The binder covers a patch of strands and adjoining loops on a glyoxalase/bleomycin resistance protein/dioxygenase superfamily protein from Bacteroidota, a surface that mixes aromatic, acidic and basic side chains. All structures and binding effects described here are computed, and none has been measured.

Target sequence: MTINHLNLPVSNVAEATTFFESHFDFKCLETKGDNMIAVLRNPADFTLVLMSSKMNRNENTTYPDAFHIGFILDSTEKVNETFSKLKAGGIQLEREPQKIRDSFGFYFYFGELFIEVAHYLD

Starting antibody Fv: VH: QVQLVESGGGLVQPGGSLRLSCAASGFSVDWATISWVRQAPGKGLEWVSAIEFGGDNTYYADSVKGRFTISRDNSKNTLYLQMNSLRAEDTAVYYCARGRRRFISSGALDVWGQGTLVTVSS VL: QSALTQPASVSGSPGQSITISCTGTSSDIGGGDYVSWYQQHPGKAPKLMIYGVSKRPSGVSNRFSGSKSGNTASLTISGLQAGDEADYYCSSFDTATASIVFGTGTKVEIK

A model of the two together, with the target as the first chain:
Amino acid sequence: MTINHLNLPVSNVAEATTFFESHFDFKCLETKGDNMIAVLRNPADFTLVLMSSKMNRNENTTYPDAFHIGFILDSTEKVNETFSKLKAGGIQLEREPQKIRDSFGFYFYFGELFIEVAHYLD
Amino acid sequence: QVQLVESGGGLVQPGGSLRLSCAASGFSVDWATISWVRQAPGKGLEWVSAIEFGGDNTYYADSVKGRFTISRDNSKNTLYLQMNSLRAEDTAVYYCARGRRRFISSGALDVWGQGTLVTVSS
Amino acid sequence: QSALTQPASVSGSPGQSITISCTGTSSDIGGGDYVSWYQQHPGKAPKLMIYGVSKRPSGVSNRFSGSKSGNTASLTISGLQAGDEADYYCSSFDTATASIVFGTGTKVEIK
């Protein structure tokens, strides 16, 4: 049994759809409600549903403290490649990839979403 | 309830040392970026030091560099500021404050303690 | 590193609007969108009023608004009330020194 689905509130569904398609190998399969919801899928068959934060109770646009999502990659080389591509794509990157405890990677923000890109070190 | 409580202030002679504590509750210091900010009597706010989440990145104002050391004890959910070679100009109320984001560059301090007074008297 | 420059005091009558300026350089105020403002009543810790130039934390009145142009940020308080009488500090990150910098502080007086 694996987690294969995430429903993720975002402030701008169209912008987030473009971001995940451009940088994390997702493909948008469907949009609903004039871009209030977008259904994305990656090659690993993981389903990411982006929904407008306007559909949240109280229209909440922030995440709980410590919330983040992570992309665990096969190598340190792929982490560095992902960093370079994000930087070239204009994403604000505060820290270069580095060793953090038992991993090599970096964290960054997309809007209010905190994202980890890392490779676990053996 | 999110809370920060400073302690360890007191009267010390020039050249002396003190260690301030910042005990956190309602969140994990390991997942936070926390600053020390001081305010001399009747004066404005001065940023002193910060430690970023994950523990490896520390920052210091030029006025304290080499004399002060910020650290974190995750098992006690507490930060420390070790202050050595104290000078009269270090006299201030010392606050610890949590960053809204996990990088010092994102800057805003959304949770503050009540402060602890350090007096350096010759 | 130099403090950001603010007027020492600004005054207004109940119900009026006032604006507090905060002037820095291209390495701090002018260098990005990480301007914040703090309110401090006597004997109390500072309270975050504005972050990200113009965003309000939950629970902060919409009478408080922020903006910037070039190297100068502004805090506007509309509908002045007695409870607004406090010291106000701006803050930014200075990329040249890798440090947080505060403004000199502005005392708001209600007359």

Numbering is sequential along each chain. Binder residues are marked heavy or light, and each candidate is compared with the working design, the best so far.

In the starting model, heavy Trp31, Phe53 and Phe103 lie against a patch formed by target His68, Tyr107, Tyr109 and Phe114. Salt bridges surround them: heavy Asp30 and Glu52 pair with target Arg101 and Arg95, respectively, while heavy Arg100, Arg101 and Arg102 meet target Glu112 and Asp65.

The first candidate combines heavy Asn57→Asp, Arg102→Asn and Phe103→His with light Lys55→Arg. In CDR-H3, heavy Arg102 pairs with target Asp65, hydrogen-bonds to target Tyr109 and rests on target Phe114, while heavy Phe103 sits among target Glu94, Arg95, Tyr107, Tyr109 and Phe114. The other two residues only graze the target. The resulting binder is predicted to grip far less firmly than the working design and is set aside. No reliable pose emerges. Losing the CDR-H3 contacts is a plausible cause, but the substitutions cannot be judged separately.

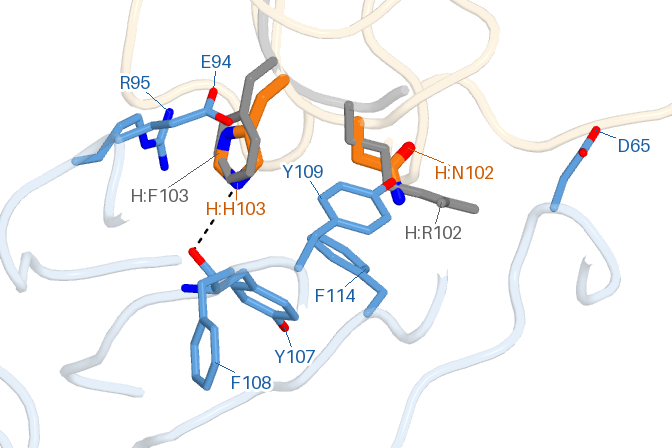
Heavy Phe103→His and Arg102→Asn near target Asp65, Tyr107, Tyr109 and Phe114, with old side chains gray, new ones orange and target residues blue. In every panel, a dashed line is a polar contact in that particular model; the text goes by what most predictions agree on, which may be fewer bonds.

Light Thr95→Ser alters a CDR-L3 residue that has no lasting contact with the target. Predicted engagement is comparable to that of the working design, which is retained. Serine makes no stable contact either, so the missing methyl group probably matters little.

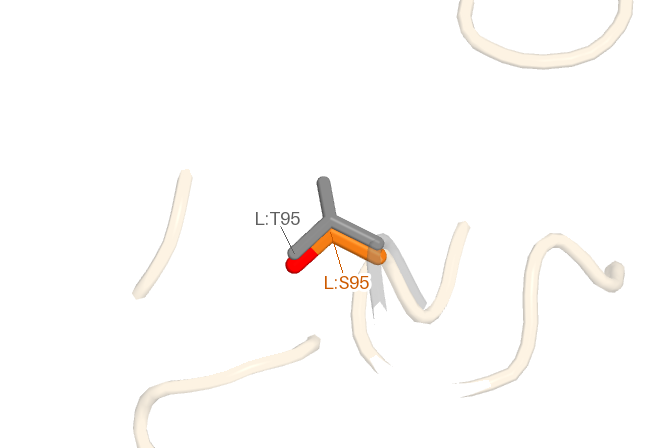
Light Thr95→Ser, with no target residue near enough to be drawn.

Heavy Gly54→Pro replaces a CDR-H2 glycine that just brushes target Arg101. In silico, it should leave affinity about the same, and it is not adopted. Proline settles against target Tyr107, but heavy Trp31 loses its contact with that ring and heavy Arg102 loses a hydrogen bond to target Tyr109. Gain and losses may roughly cancel.

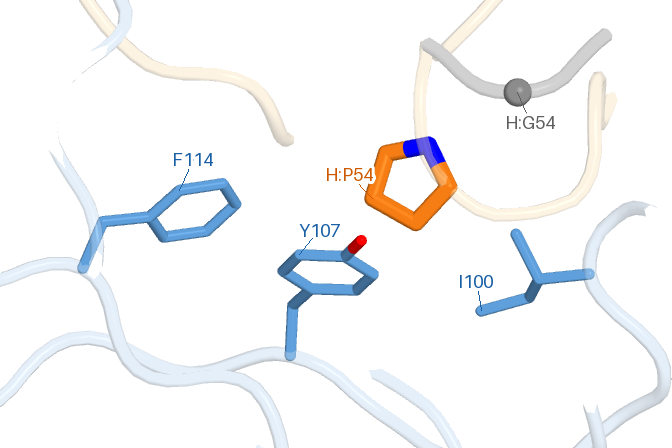
Heavy Gly54→Pro near target Ile100, Tyr107 and Phe114, with the old binder laid onto the new pose.

The next candidate carries heavy Phe27→Tyr, Asp30→Gly and Ile104→Glu, plus light Lys55→Arg. Heavy Asp30 forms a salt bridge with target Arg101, whereas heavy Phe27, heavy Ile104 and light Lys55 merely skim target Asp65, Arg95 and Glu112, respectively. The modelled grip is far weaker than that of the working design, and the set is dropped. The binder cannot be placed with confidence. Removing a salt bridge and introducing an acid near target Glu94 could both contribute.

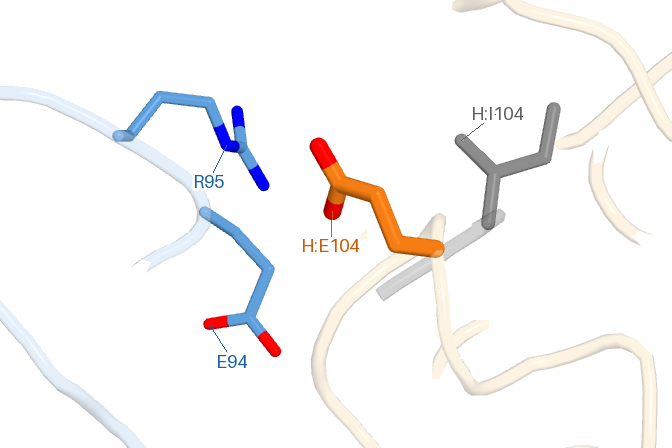
Heavy Ile104→Glu beside target Glu94 and Arg95.

Heavy Phe103→Arg changes only the CDR-H3 ring that lies against target Glu94, Arg95, Tyr107, Tyr109 and Phe114. Computed engagement is greatly reduced, so phenylalanine stays. There is no dependable pose to inspect, but a charged, flexible side chain is probably a poor match for this largely aromatic site, even with target Glu94 nearby.

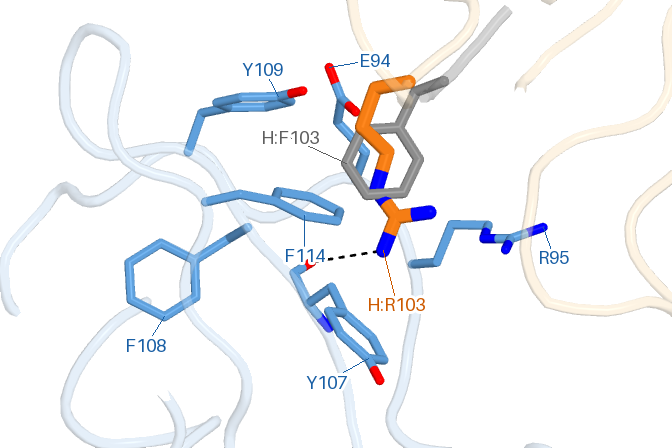
Heavy Phe103→Arg among target Glu94, Arg95, Tyr107, Tyr109 and Phe114.

Heavy Phe103→Met puts an uncharged, hydrophobic side chain among the same neighbours. In silico, it should lower affinity sharply, and the working design is unchanged. Methionine keeps the other contacts but misses target Tyr107. Heavy Trp31 also leaves that tyrosine, and heavy Arg102 gains contact with target Ala66 while losing a hydrogen bond to target Tyr109. Together with the arginine result, this suggests that the site favors a broad, flat nonpolar ring and that hydrophobicity alone is insufficient.

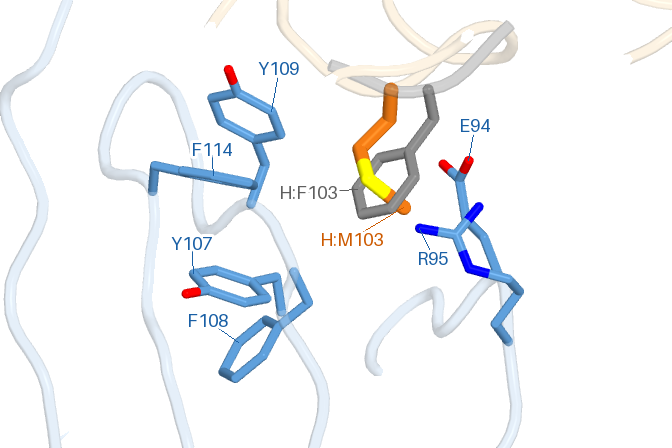
Heavy Phe103→Met among target Glu94, Arg95, Tyr107, Tyr109 and Phe114.

Heavy Gly54→Leu returns to the glycine at the fringe of target Arg101. It yields a binder predicted to grip more firmly, which becomes the working design. Leucine lies against target Arg101 and Tyr107, and a backbone hydrogen bond links it to that arginine. Farther away, heavy Phe27 now meets target Asp65 and light Tyr34 meets target Gln92. Leucine probably fills space that glycine leaves empty, and unlike proline it does so without costing existing contacts.

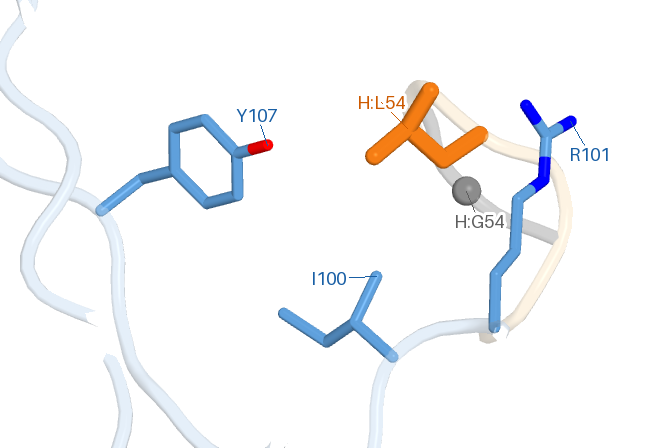
Heavy Gly54→Leu beside target Ile100, Arg101 and Tyr107.

Heavy Asp56→Pro, in the same loop, replaces a residue with no persistent partner on the target. Predicted engagement improves, and the substitution is carried forward. Proline rests on target Gln98, to which heavy Asn57 now hydrogen-bonds, although the recently gained contacts of heavy Phe27 and light Tyr34 lapse. The ring may both add contact surface and steady the loop in a suitable shape.

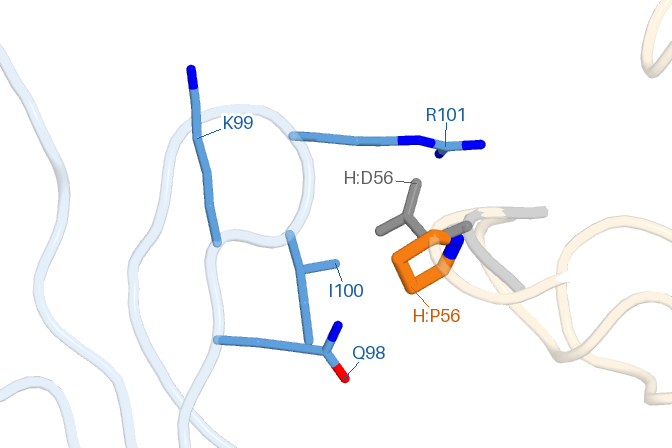
Heavy Asp56→Pro beside target Gln98, Lys99, Ile100 and Arg101.

Heavy Leu54→Pro exchanges a leucine that now contacts target Ile100, Arg101 and Tyr107 and retains its backbone hydrogen bond. In silico, affinity should fall steeply relative to the working design, so leucine is kept. Proline still touches target Ile100 and Tyr107 but gives up target Arg101. Hydrogen bonds from heavy Asn57 to target Gln98 and from heavy Arg102 to target Tyr109 also disappear. Its shorter reach and constrained backbone may explain why proline can match glycine here yet fall well short of leucine.

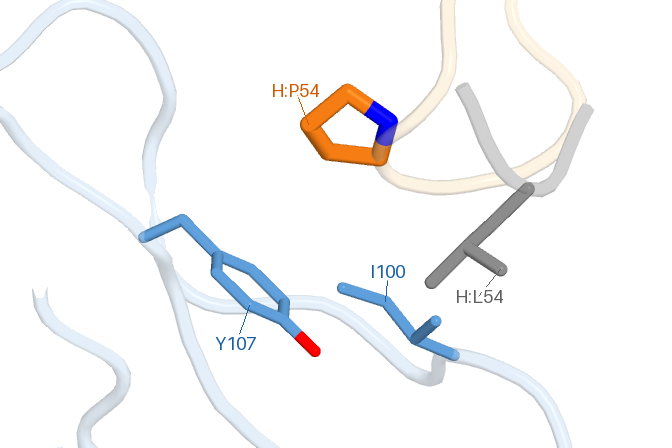
Heavy Leu54→Pro near target Ile100 and Tyr107, with the old binder laid onto the new pose.

Another candidate joins heavy Trp31→Arg, Arg100→Lys, Phe103→Lys and Ser106→Glu. Heavy Trp31 covers target Ala66, His68 and Tyr107, and heavy Arg100 pairs with target Glu112. Heavy Phe103 occupies its aromatic site, while heavy Ser106 scarcely reaches target Glu94. This binder is expected to hold the target far less firmly than the working design and is discarded. No trustworthy pose is obtained. Trading two aromatic rings for positive charges is a likely cause, consistent with the earlier results at heavy position 103, though no single substitution is isolated.

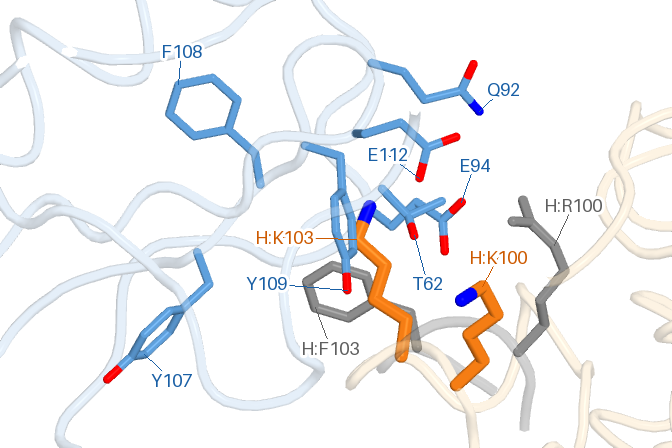
Heavy Phe103→Lys and Arg100→Lys near target Glu94, Tyr107, Tyr109 and Glu112.

Heavy Gly26→Ser, Phe27→Gly, Asp30→Leu and Arg102→Phe are then made together. Heavy Gly26 has no stable contact, heavy Phe27 grazes target Asp65, and heavy Asp30 pairs with target Arg101. Heavy Arg102 hydrogen-bonds to target Tyr109 and the backbone of target Asp65, and leans on target Phe114. Modelled engagement is comparable to that of the working design, which stands.

Heavy Ser26 and Gly27 make no lasting contacts. Heavy Leu30 lies along target Arg101, with which heavy Leu54 loses its backbone hydrogen bond. Heavy Phe102 packs against target Asp65 and Phe114 and preserves the backbone hydrogen bond to target Tyr109. New packing may offset the lost polar interactions, although opposing effects could be hidden within the set.

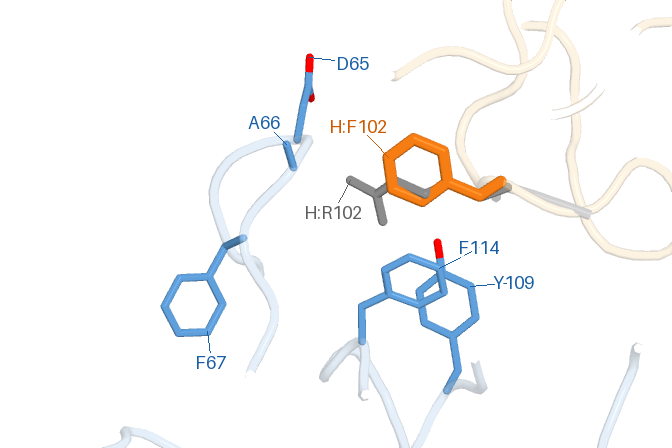
Heavy Arg102→Phe near target Asp65, Ala66, Tyr109 and Phe114.

Light Asp94→Asn removes a charge from a CDR-L3 position that lacks any steady partner on the target. In silico, it should not appreciably alter affinity, and it is not kept. Asparagine is likewise unengaged, which probably explains the indifference.

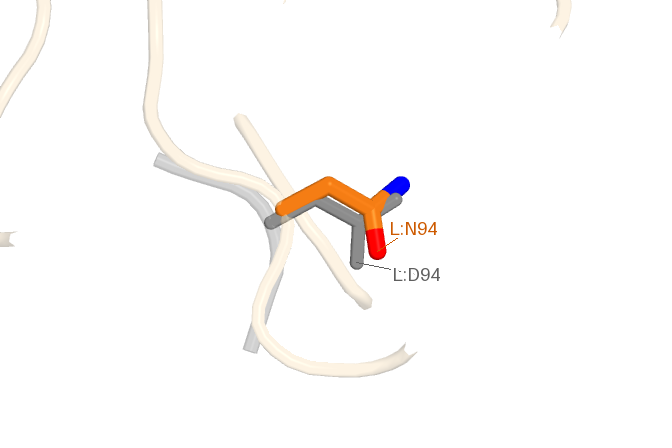
Light Asp94→Asn, with no target residue near enough to be drawn.

Heavy Ser28→Thr, Asp30→Glu and Thr33→Ala, all in CDR-H1, are combined with light Thr95→Ser. Heavy Ser28 lightly touches target Asp65, heavy Asp30 forms its salt bridge with target Arg101, and neither of the replaced threonines has a stable contact. The binder is predicted to grip more firmly, and all four substitutions enter the working design.

Heavy Thr28 packs against target Asp65 and makes a backbone hydrogen bond to it, while heavy Glu30 maintains the salt bridge. Heavy Trp31 gains contact with target Phe114, and heavy Leu54 loses its backbone hydrogen bond. Heavy Ala33 and light Ser95 remain unengaged. Because the light substitution alone was neutral earlier, the benefit probably comes from a closer fit of CDR-H1, but it cannot be assigned to one residue.

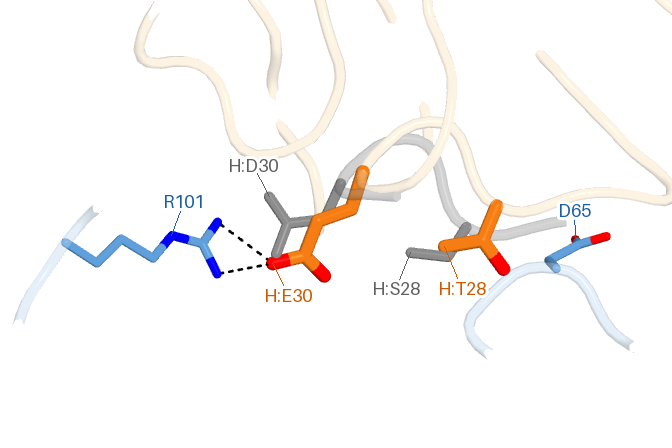
Heavy Ser28→Thr and Asp30→Glu beside target Asp65 and Arg101.

Heavy Pro56→Asp restores the starting residue in place of a proline that now rests on target Ile100. Predicted engagement is reduced, and proline is retained. Aspartate again finds no steady partner, supporting the inference that proline contributes packing, loop shape or both.

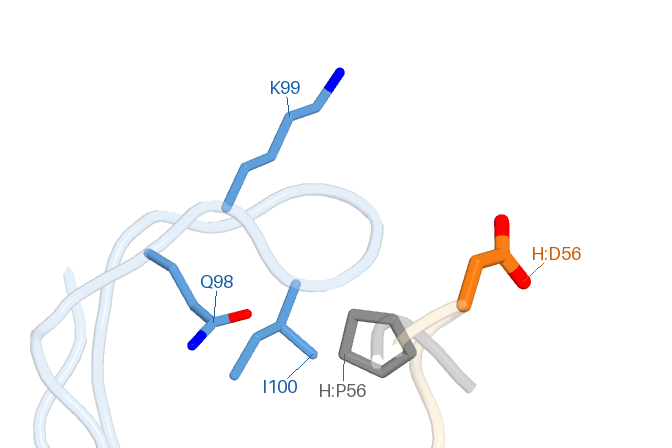
Heavy Pro56→Asp beside target Gln98, Lys99 and Ile100.

The best design overall carries heavy Ser28→Thr, Asp30→Glu, Thr33→Ala, Gly54→Leu and Asp56→Pro, together with light Thr95→Ser. Its interface is modelled with confidence, and it is predicted to bind far better than the starting Fv.

Final sequence: VH: QVQLVESGGGLVQPGGSLRLSCAASGFTVEWAAISWVRQAPGKGLEWVSAIEFLGPNTYYADSVKGRFTISRDNSKNTLYLQMNSLRAEDTAVYYCARGRRRFISSGALDVWGQGTLVTVSS VL: QSALTQPASVSGSPGQSITISCTGTSSDIGGGDYVSWYQQHPGKAPKLMIYGVSKRPSGVSNRFSGSKSGNTASLTISGLQAGDEADYYCSSFDSATASIVFGTGTKVEIK

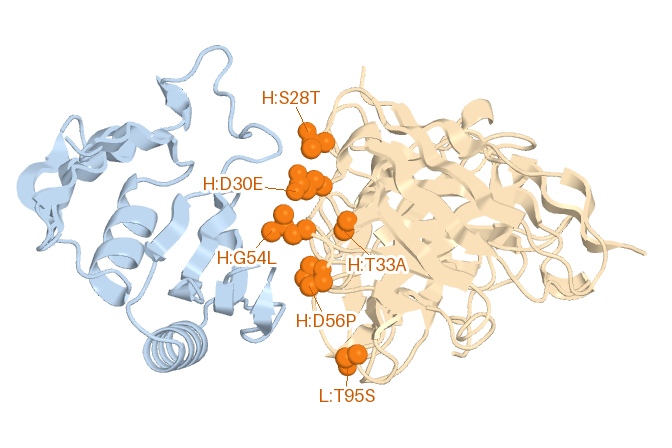
The whole final complex, with the target pale blue, the binder pale orange and side chains that differ from the start as orange spheres.

The predictions favor a binder that covers target Tyr107, Tyr109 and Phe114 with aromatic side chains. The evidence is strongest for heavy Phe103; heavy Trp31 and Phe53 share the patch but are never varied alone. At its edge, the models favor leucine at heavy 54 and proline at heavy 56, both against target Ile100, with heavy Asn57 hydrogen-bonding to target Gln98.

Around this core, the favored design matches charges: heavy Glu30 and Glu52 face target Arg101 and Arg95, and heavy Arg100 and Arg101 face target Glu112. Heavy Thr28 and Arg102 engage target Asp65, while heavy Tyr59 and Ser105 hydrogen-bond to target Arg95. Heavy positions 30 and 102 also accept nonpolar side chains in one combination. The light chain contributes little beyond light Tyr34 on target Gln92, and conservative changes at light 94 and 95 appear neutral. The predictions argue against charged or flexible aliphatic replacements for heavy Phe103, proline in place of heavy Leu54, and aspartate in place of heavy Pro56.